Side-chain replacements in an antibody Fv directed at an aminoacyl carrier protein

The site on this gammaproteobacterial aminoacyl carrier protein posed a mixed chemical problem. Its helices exposed methionine, isoleucine and leucine beside several acidic residues, so a binder had to cover nonpolar surface without leaving buried carboxylates short of polar partners.

Target sequence: MEEATRIATRLLGHIRSDLLETDESFGLDSDLFAAGLDSMSIMQIILFIEEEFSVKLPDNMITRATFCTARHIAEAIRENRG

Starting Fv: VH: QVQLQQSGGGSVKPGGSLKLSCSASGFTVDSYVMSWVRQTPEKRLEWVASMTRLGTKFYPDTVKGRFTISRDTVKNIVYLQMSSLRSEDTAMYYCVRYEKHIRYWGQGTTVTVSS VL: DVLLTQTPLSLPVSLGEQASISCRSSQSLQYKNGIVHLEWYLQKPGQSPKLLIYKGSNRFSGVPDRFSGSGSGTDFTLKISRVEAEDLGIYYCFQTRFLPLTFGGGTKLEIK

All structures and binding changes were computed, and none was measured in the laboratory. HC and LC denote the binder's heavy and light chains, each numbered sequentially. Each design was made from, and compared with, the best one so far, termed the reference. Replacements were carried forward only where stated.

Design 1. Binding-wise, the HC F58L variant was predicted to be impaired. HC Phe58, in CDR-H2, had rested against target Met43 and Ile46, and with leucine the complex could not be modelled reliably. A smaller aliphatic side chain probably covered this nonpolar patch less well than the flat ring.

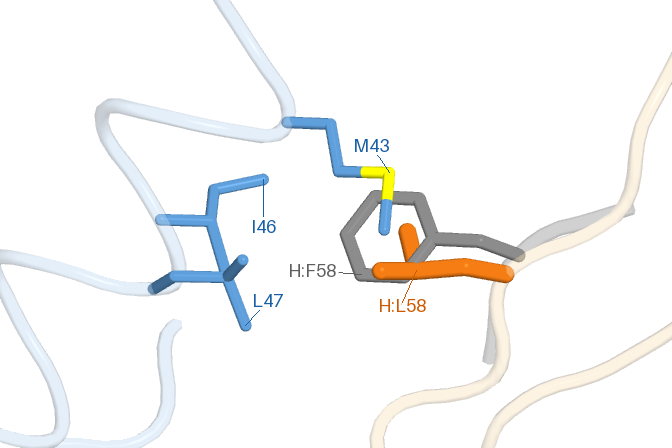
HC F58L is overlaid on the reference pose beside target Met43, Ile46 and Leu47, with the old side chain in gray, the new in orange and target residues in blue. These views use one predicted model apiece and draw its polar contacts as dashes; only those that persist from model to model count as bonds in the text.

Design 2. With HC L54E, interaction with the target was expected to be disfavoured. HC Leu54, in CDR-H2, had lain against target Glu50, Ser54, Val55 and Lys56, whereas the variant had no dependable placement. Glutamate presumably sacrificed nonpolar packing while bringing a negative charge close to target Glu50.

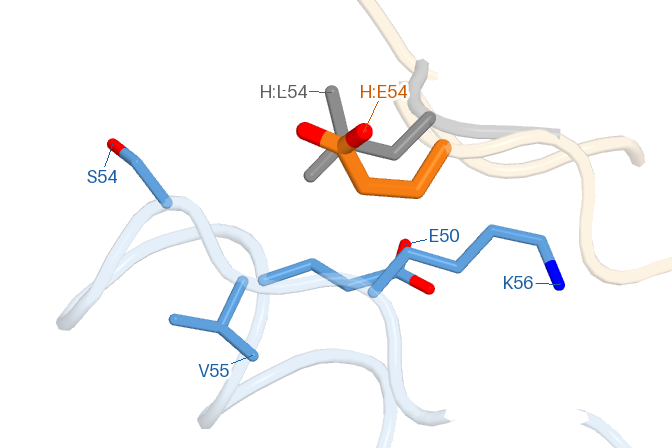
HC L54E is shown with target Glu50, Ser54, Val55 and Lys56.

Design 3. After HC F58Y and LC R97S, predicted binding was reduced. HC Phe58 had contacted target Met43 and Ile46, and LC Arg97, in CDR-L3, had made a backbone hydrogen bond to target Gln44. The variant's binding mode was uncertain. Either a hydroxyl near the nonpolar patch or the loss of a positive charge facing an acidic target could have been responsible.

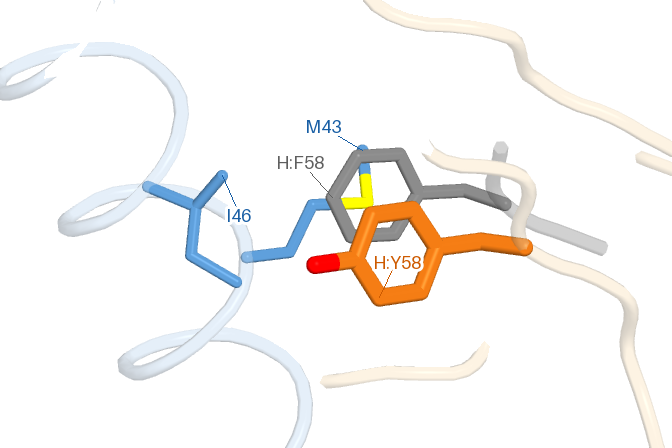
HC F58Y is shown with target Met43 and Ile46.

Design 4. The variant combining HC L54Y, HC T56N and LC K32D was about unchanged in modelled binding. HC Tyr54 kept the leucine's contacts except target Val55, and both it and HC Arg53 gained backbone hydrogen bonds to target Glu50. HC Asn56 still touched target Ile46 and added Lys56, but exchanged the threonine's hydrogen bond to Glu50 for bonds to Asp59 and the Leu57 backbone. In CDR-L1, LC Asp32 lay against target Glu21 as lysine had, now pairing like charges. Gains and penalties may have cancelled.

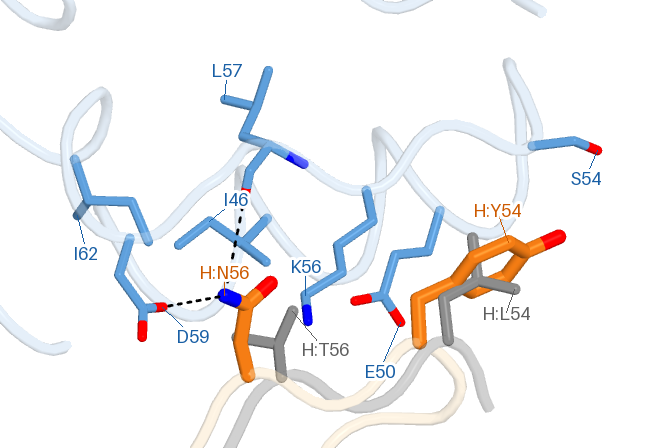
HC L54Y and T56N are shown with target Ile46, Glu50, Ser54, Lys56, Leu57, Asp59 and Ile62.

Design 5. With HC L54D, HC F58M and LC R97Q, the interaction was predicted to be disfavoured. The original residues had contacted the target around Glu50, Met43 and Gln44, respectively, and no trustworthy complex emerged without them. The result echoed the costs of an acid at HC 54 and of losing the HC 58 ring, although the effects were not separable.

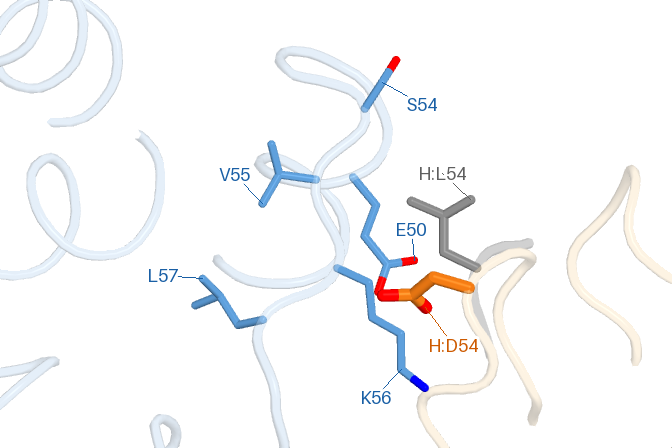
HC L54D is overlaid on the reference pose beside target Glu50, Ser54, Val55, Lys56 and Leu57.

Design 6. Binding after HC T52V was computed to be reduced. HC Thr52, in CDR-H2, had touched target Leu47 and Glu50 and hydrogen-bonded to the latter. The variant could not be placed with confidence. Because valine has nearly the shape of threonine, the missing hydroxyl was the likely cause.

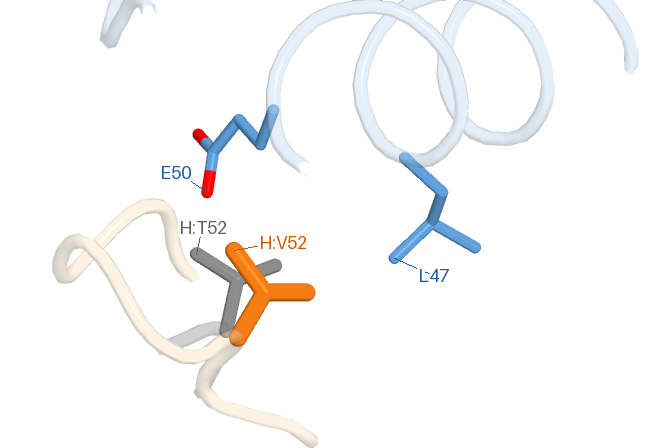
HC T52V is shown with target Leu47 and Glu50.

Design 7. In predicted binding, the LC L99V variant was essentially unchanged. Valine at this CDR-L3 position met target Met40 and Met43 just as leucine had, suggesting that the flexible methionines could accommodate a shorter nonpolar partner.

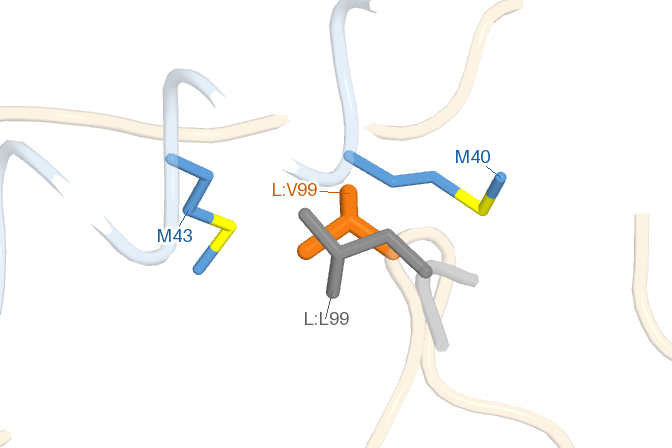
LC L99V is shown with target Met40 and Met43.

Design 8. With LC F98H and L99E, the interaction was predicted to be strongly favoured, and this design became the reference. LC Phe98 had grazed target Met40 and Gln44, and histidine likewise only brushed Asp38 and Met40. LC Glu99 gave up the leucine's contact with target Met40, kept Met43 and hydrogen-bonded to Ser39. Nearby, LC Arg97 gained a salt bridge to target Asp38. The new polar contacts may have helped, but neither replacement could be credited alone.

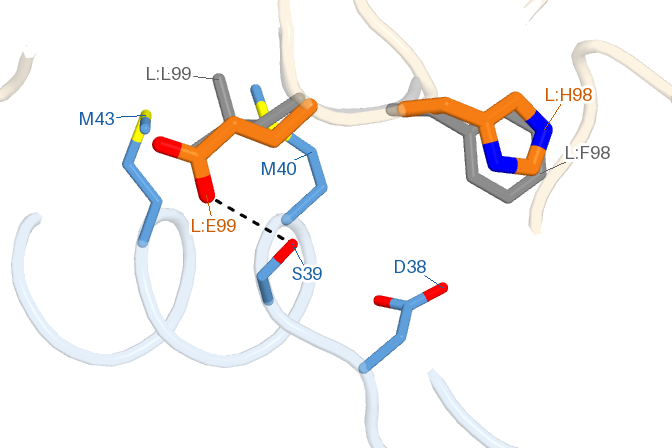
LC L99E and F98H are shown with target Asp38, Ser39, Met40 and Met43, with the previous binder overlaid on the new pose.

Design 9. After HC T56V, modelled binding was greatly reduced. HC Thr56 had combined packing against target Ile46 with a hydrogen bond to Glu50, and valine gave no reliable complex. Since asparagine had been tolerated among the replacements of design 4, the position appeared to need a side chain capable of hydrogen bonding.

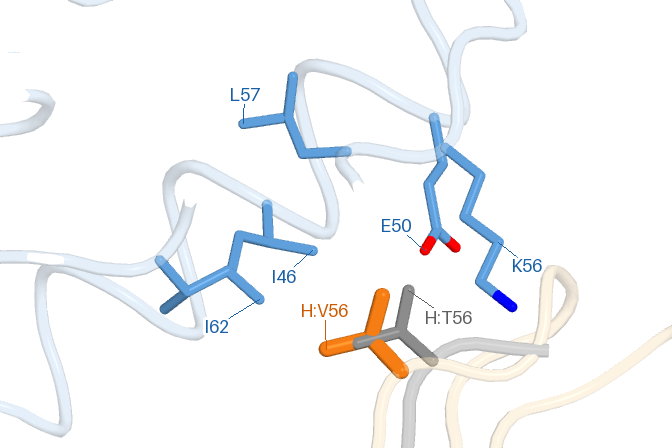
HC T56V is shown with target Ile46, Glu50, Lys56, Leu57 and Ile62.

Design 10. Binding-wise, the HC H101S variant was predicted to be about the same. Neither histidine nor serine at this CDR-H3 position made persistent contact with the target, consistent with a neutral result.

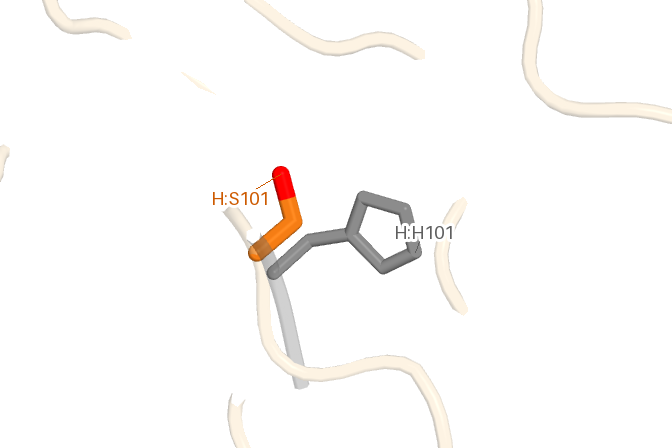
HC H101S is shown with no target residue near enough to draw.

Design 11. With HC T52H and G55Y, the interaction was expected to be strongly disfavoured. HC Thr52 had engaged target Leu47 and Glu50, while HC Gly55 had only skimmed Lys56. The variant's placement was unresolved. Two bulky rings may have crowded CDR-H2, in addition to removing the threonine hydroxyl.

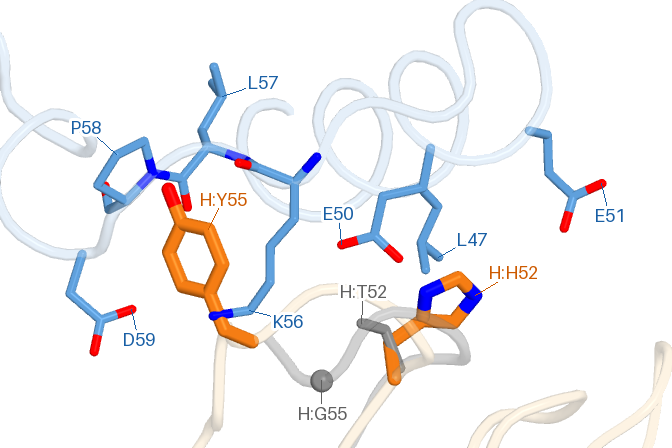
HC T52H and G55Y are overlaid on the reference pose beside target Leu47, Glu50, Glu51, Lys56, Leu57, Pro58 and Asp59.

Design 12. After HC V33W, HC F58L and LC K32R, predicted binding fell sharply. HC Val33, in CDR-H1, had lightly touched target Leu47, HC Phe58 had covered Met43 and Ile46, and LC Lys32 had contacted Glu21 and hydrogen-bonded to the Arg16 backbone. No credible arrangement replaced these contacts. HC F58L had already been unfavourable alone, and the share of the other two remained unknown.

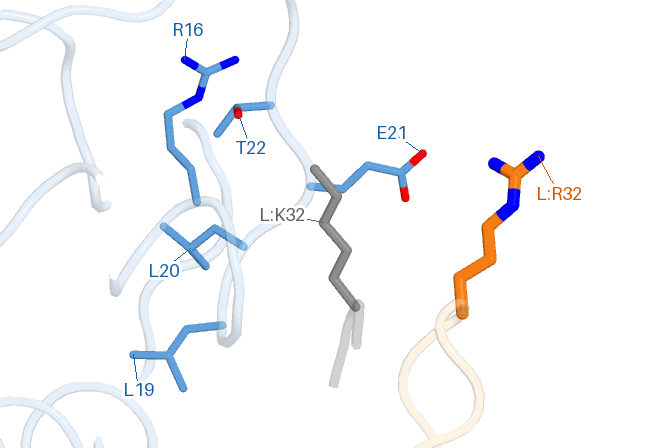
LC K32R is overlaid on the reference pose beside target Arg16, Leu19, Leu20, Glu21 and Thr22.

Design 13. The variant carrying HC D30S, Y98V and R103W was improved in computed binding and became the reference. HC position 30, in CDR-H1, and positions 98 and 103, in CDR-H3, made no lasting target contact before or after replacement. The contacts therefore did not explain the gain.

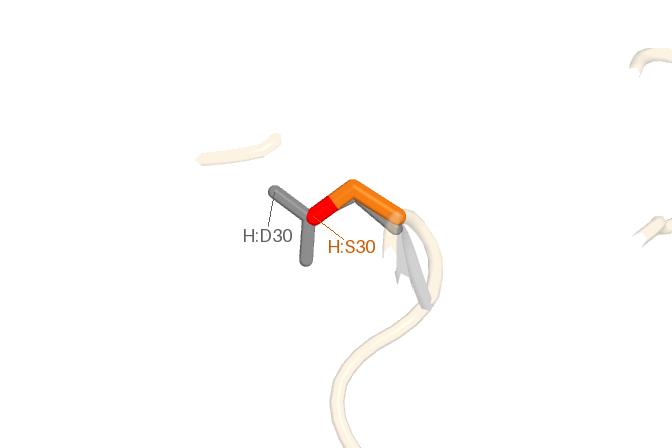
HC D30S is shown with no target residue within drawing range.

Design 14. With HC F58N, LC T96N and LC R97P, the interaction was predicted to be heavily disfavoured. The replacements removed the ring against target Met43 and Ile46, altered a marginal contact with Met40 and eliminated the arginine paired with Asp38. The complex was left poorly defined. Any of these losses might have contributed, and proline may also have distorted CDR-L3.

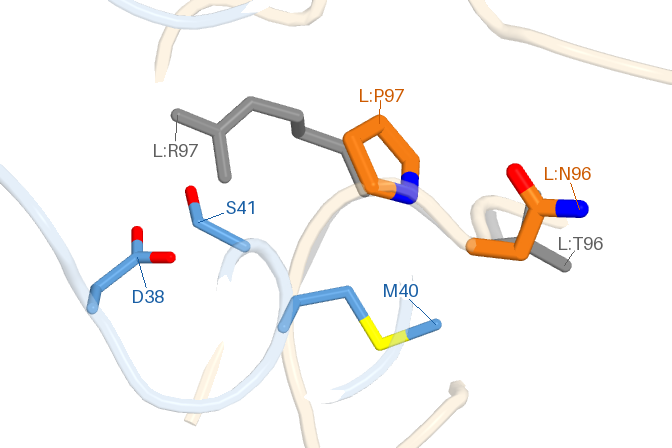
LC R97P and T96N are overlaid on the reference pose beside target Asp38, Met40 and Ser41.

Design 15. Binding after LC E99L was predicted to improve, and this design became the reference. The restored leucine lost the hydrogen bond to target Ser39 but lay against Ser39, Met43 and, once again, Met40. Elsewhere, HC Arg53 gained a backbone hydrogen bond to target Glu50, while HC Phe58 lost contact with Ile46 and LC Tyr31 with Gln44. A nonpolar side chain apparently suited the methionines better. This pointed to LC F98H as the source of the gain in design 8, although it was never tested alone.

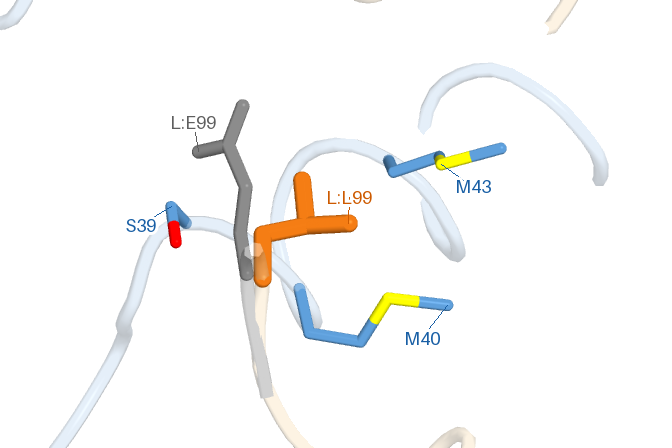
LC E99L is shown with target Ser39, Met40 and Met43.

Design 16. The variant with HC S50Y, HC G55D and LC L99K was impaired in modelled binding. HC Tyr50 packed against target Met43 and Leu47, where serine had scarcely reached Met43, and HC Asp55 turned a glancing contact with Lys56 into a backbone hydrogen bond. HC Thr52 and Phe58 also regained packing against target Glu50 and Ile46, respectively. However, LC Lys99 lost target Met43, and HC Arg53 lost its backbone bond to Glu50. A charge beside the methionines may have outweighed the added contacts.

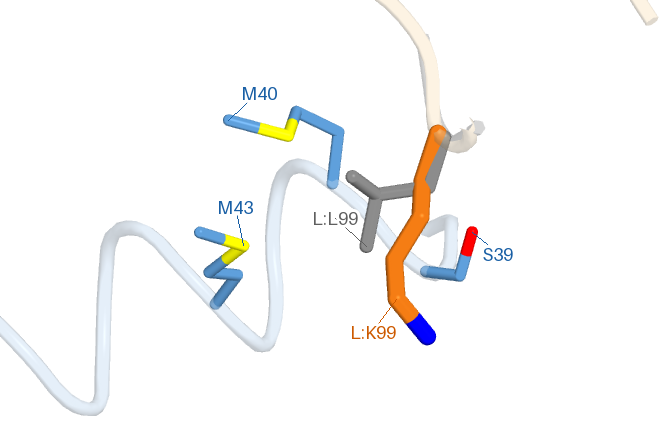
LC L99K is shown with target Ser39, Met40 and Met43.

Design 17. With LC Y31S, K32R and R97V, the interaction was expected to be strongly disfavoured. LC Tyr31 had rested on target Leu19, while LC Lys32 and Arg97 had formed salt bridges to Glu21 and Asp38. The Fv shifted, bringing LC Ser31 and Arg32 onto target Ala34 and pairing the arginine with target Asp31. LC Val97 touched target Asp38 and made a backbone hydrogen bond to Ser39. The HC gained contacts with target Met43 and Ile46 but lost others with Leu47, Ser54 and Val55. The new contacts apparently did not compensate for the original anchors.

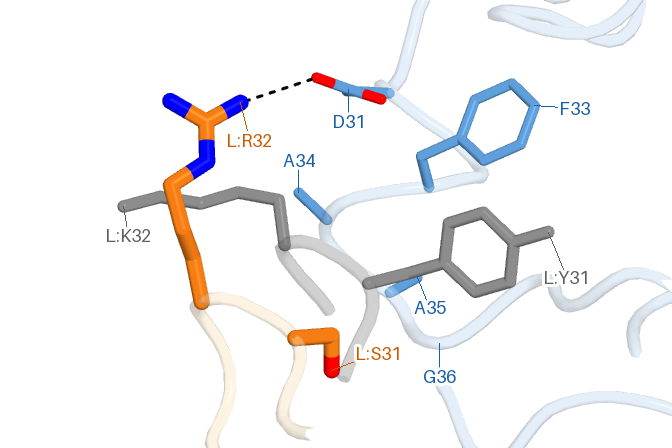
LC Y31S and K32R are shown with target Asp31, Phe33, Ala34, Ala35 and Gly36, with the previous binder overlaid on the new pose.

Design 18. After HC R53S, HC F58Y and LC Y31H, computed binding was greatly reduced. HC Arg53 had provided a salt bridge to target Glu51 and a backbone hydrogen bond to Glu50, HC Phe58 had covered Met43, and LC Tyr31 had met Leu19. No convincing complex was obtained. Loss of the charge pair and greater polarity in both rings were plausible but inseparable causes.

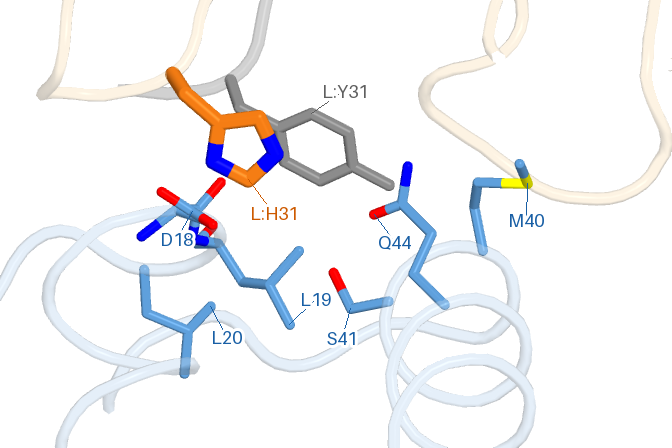
LC Y31H is shown with target Asp18, Leu19, Leu20, Met40, Ser41 and Gln44.

Design 15 was the best overall, with a confidently modelled interface and far better predicted binding than the starting Fv. It carried HC D30S, Y98V and R103W together with LC F98H, LC position 99 having returned to leucine.

Final Fv: VH: QVQLQQSGGGSVKPGGSLKLSCSASGFTVSSYVMSWVRQTPEKRLEWVASMTRLGTKFYPDTVKGRFTISRDTVKNIVYLQMSSLRSEDTAMYYCVRVEKHIWYWGQGTTVTVSS VL: DVLLTQTPLSLPVSLGEQASISCRSSQSLQYKNGIVHLEWYLQKPGQSPKLLIYKGSNRFSGVPDRFSGSGSGTDFTLKISRVEAEDLGIYYCFQTRHLPLTFGGGTKLEIK

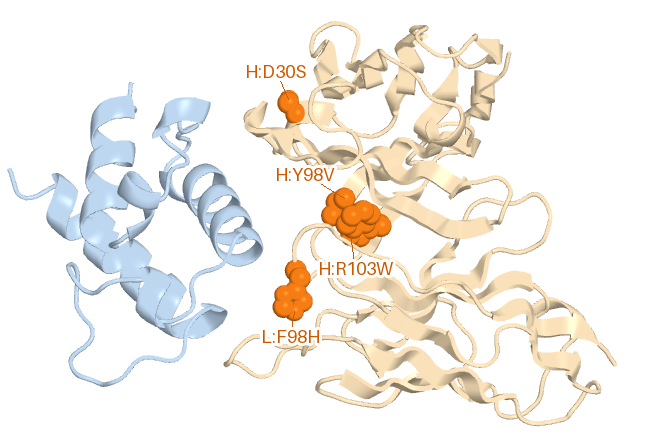
The final complex is shown with the target in pale blue, the binder in pale orange and side chains that differ from the start as orange spheres.

Overall, the predictions favoured nonpolar cover for the target's methionines, flanked by polar partners for its acids. In CDR-H2 this meant hydrogen-bonding side chains at HC 52 and 56, where threonines met target Glu50, a sizeable uncharged residue at HC 54, and phenylalanine at HC 58 against target Met43. In the LC it meant an aliphatic residue at 99 against target Met40 and Met43, supported by LC Leu101 on Met40 and LC Tyr31 on Leu19. Basic residues at HC 53, LC 32 and LC 97 paired with target Glu51, Glu21 and Asp38, respectively, although none was varied alone. LC His98 and the three retained HC replacements accompanied predicted gains despite making little or no target contact. The predictions argued against removing the hydrogen-bonding groups at HC 52 and 56, placing an acid at HC 54 or putting a charge at LC 99, and every design that replaced HC Phe58 or LC Arg97 was expected to bind less well.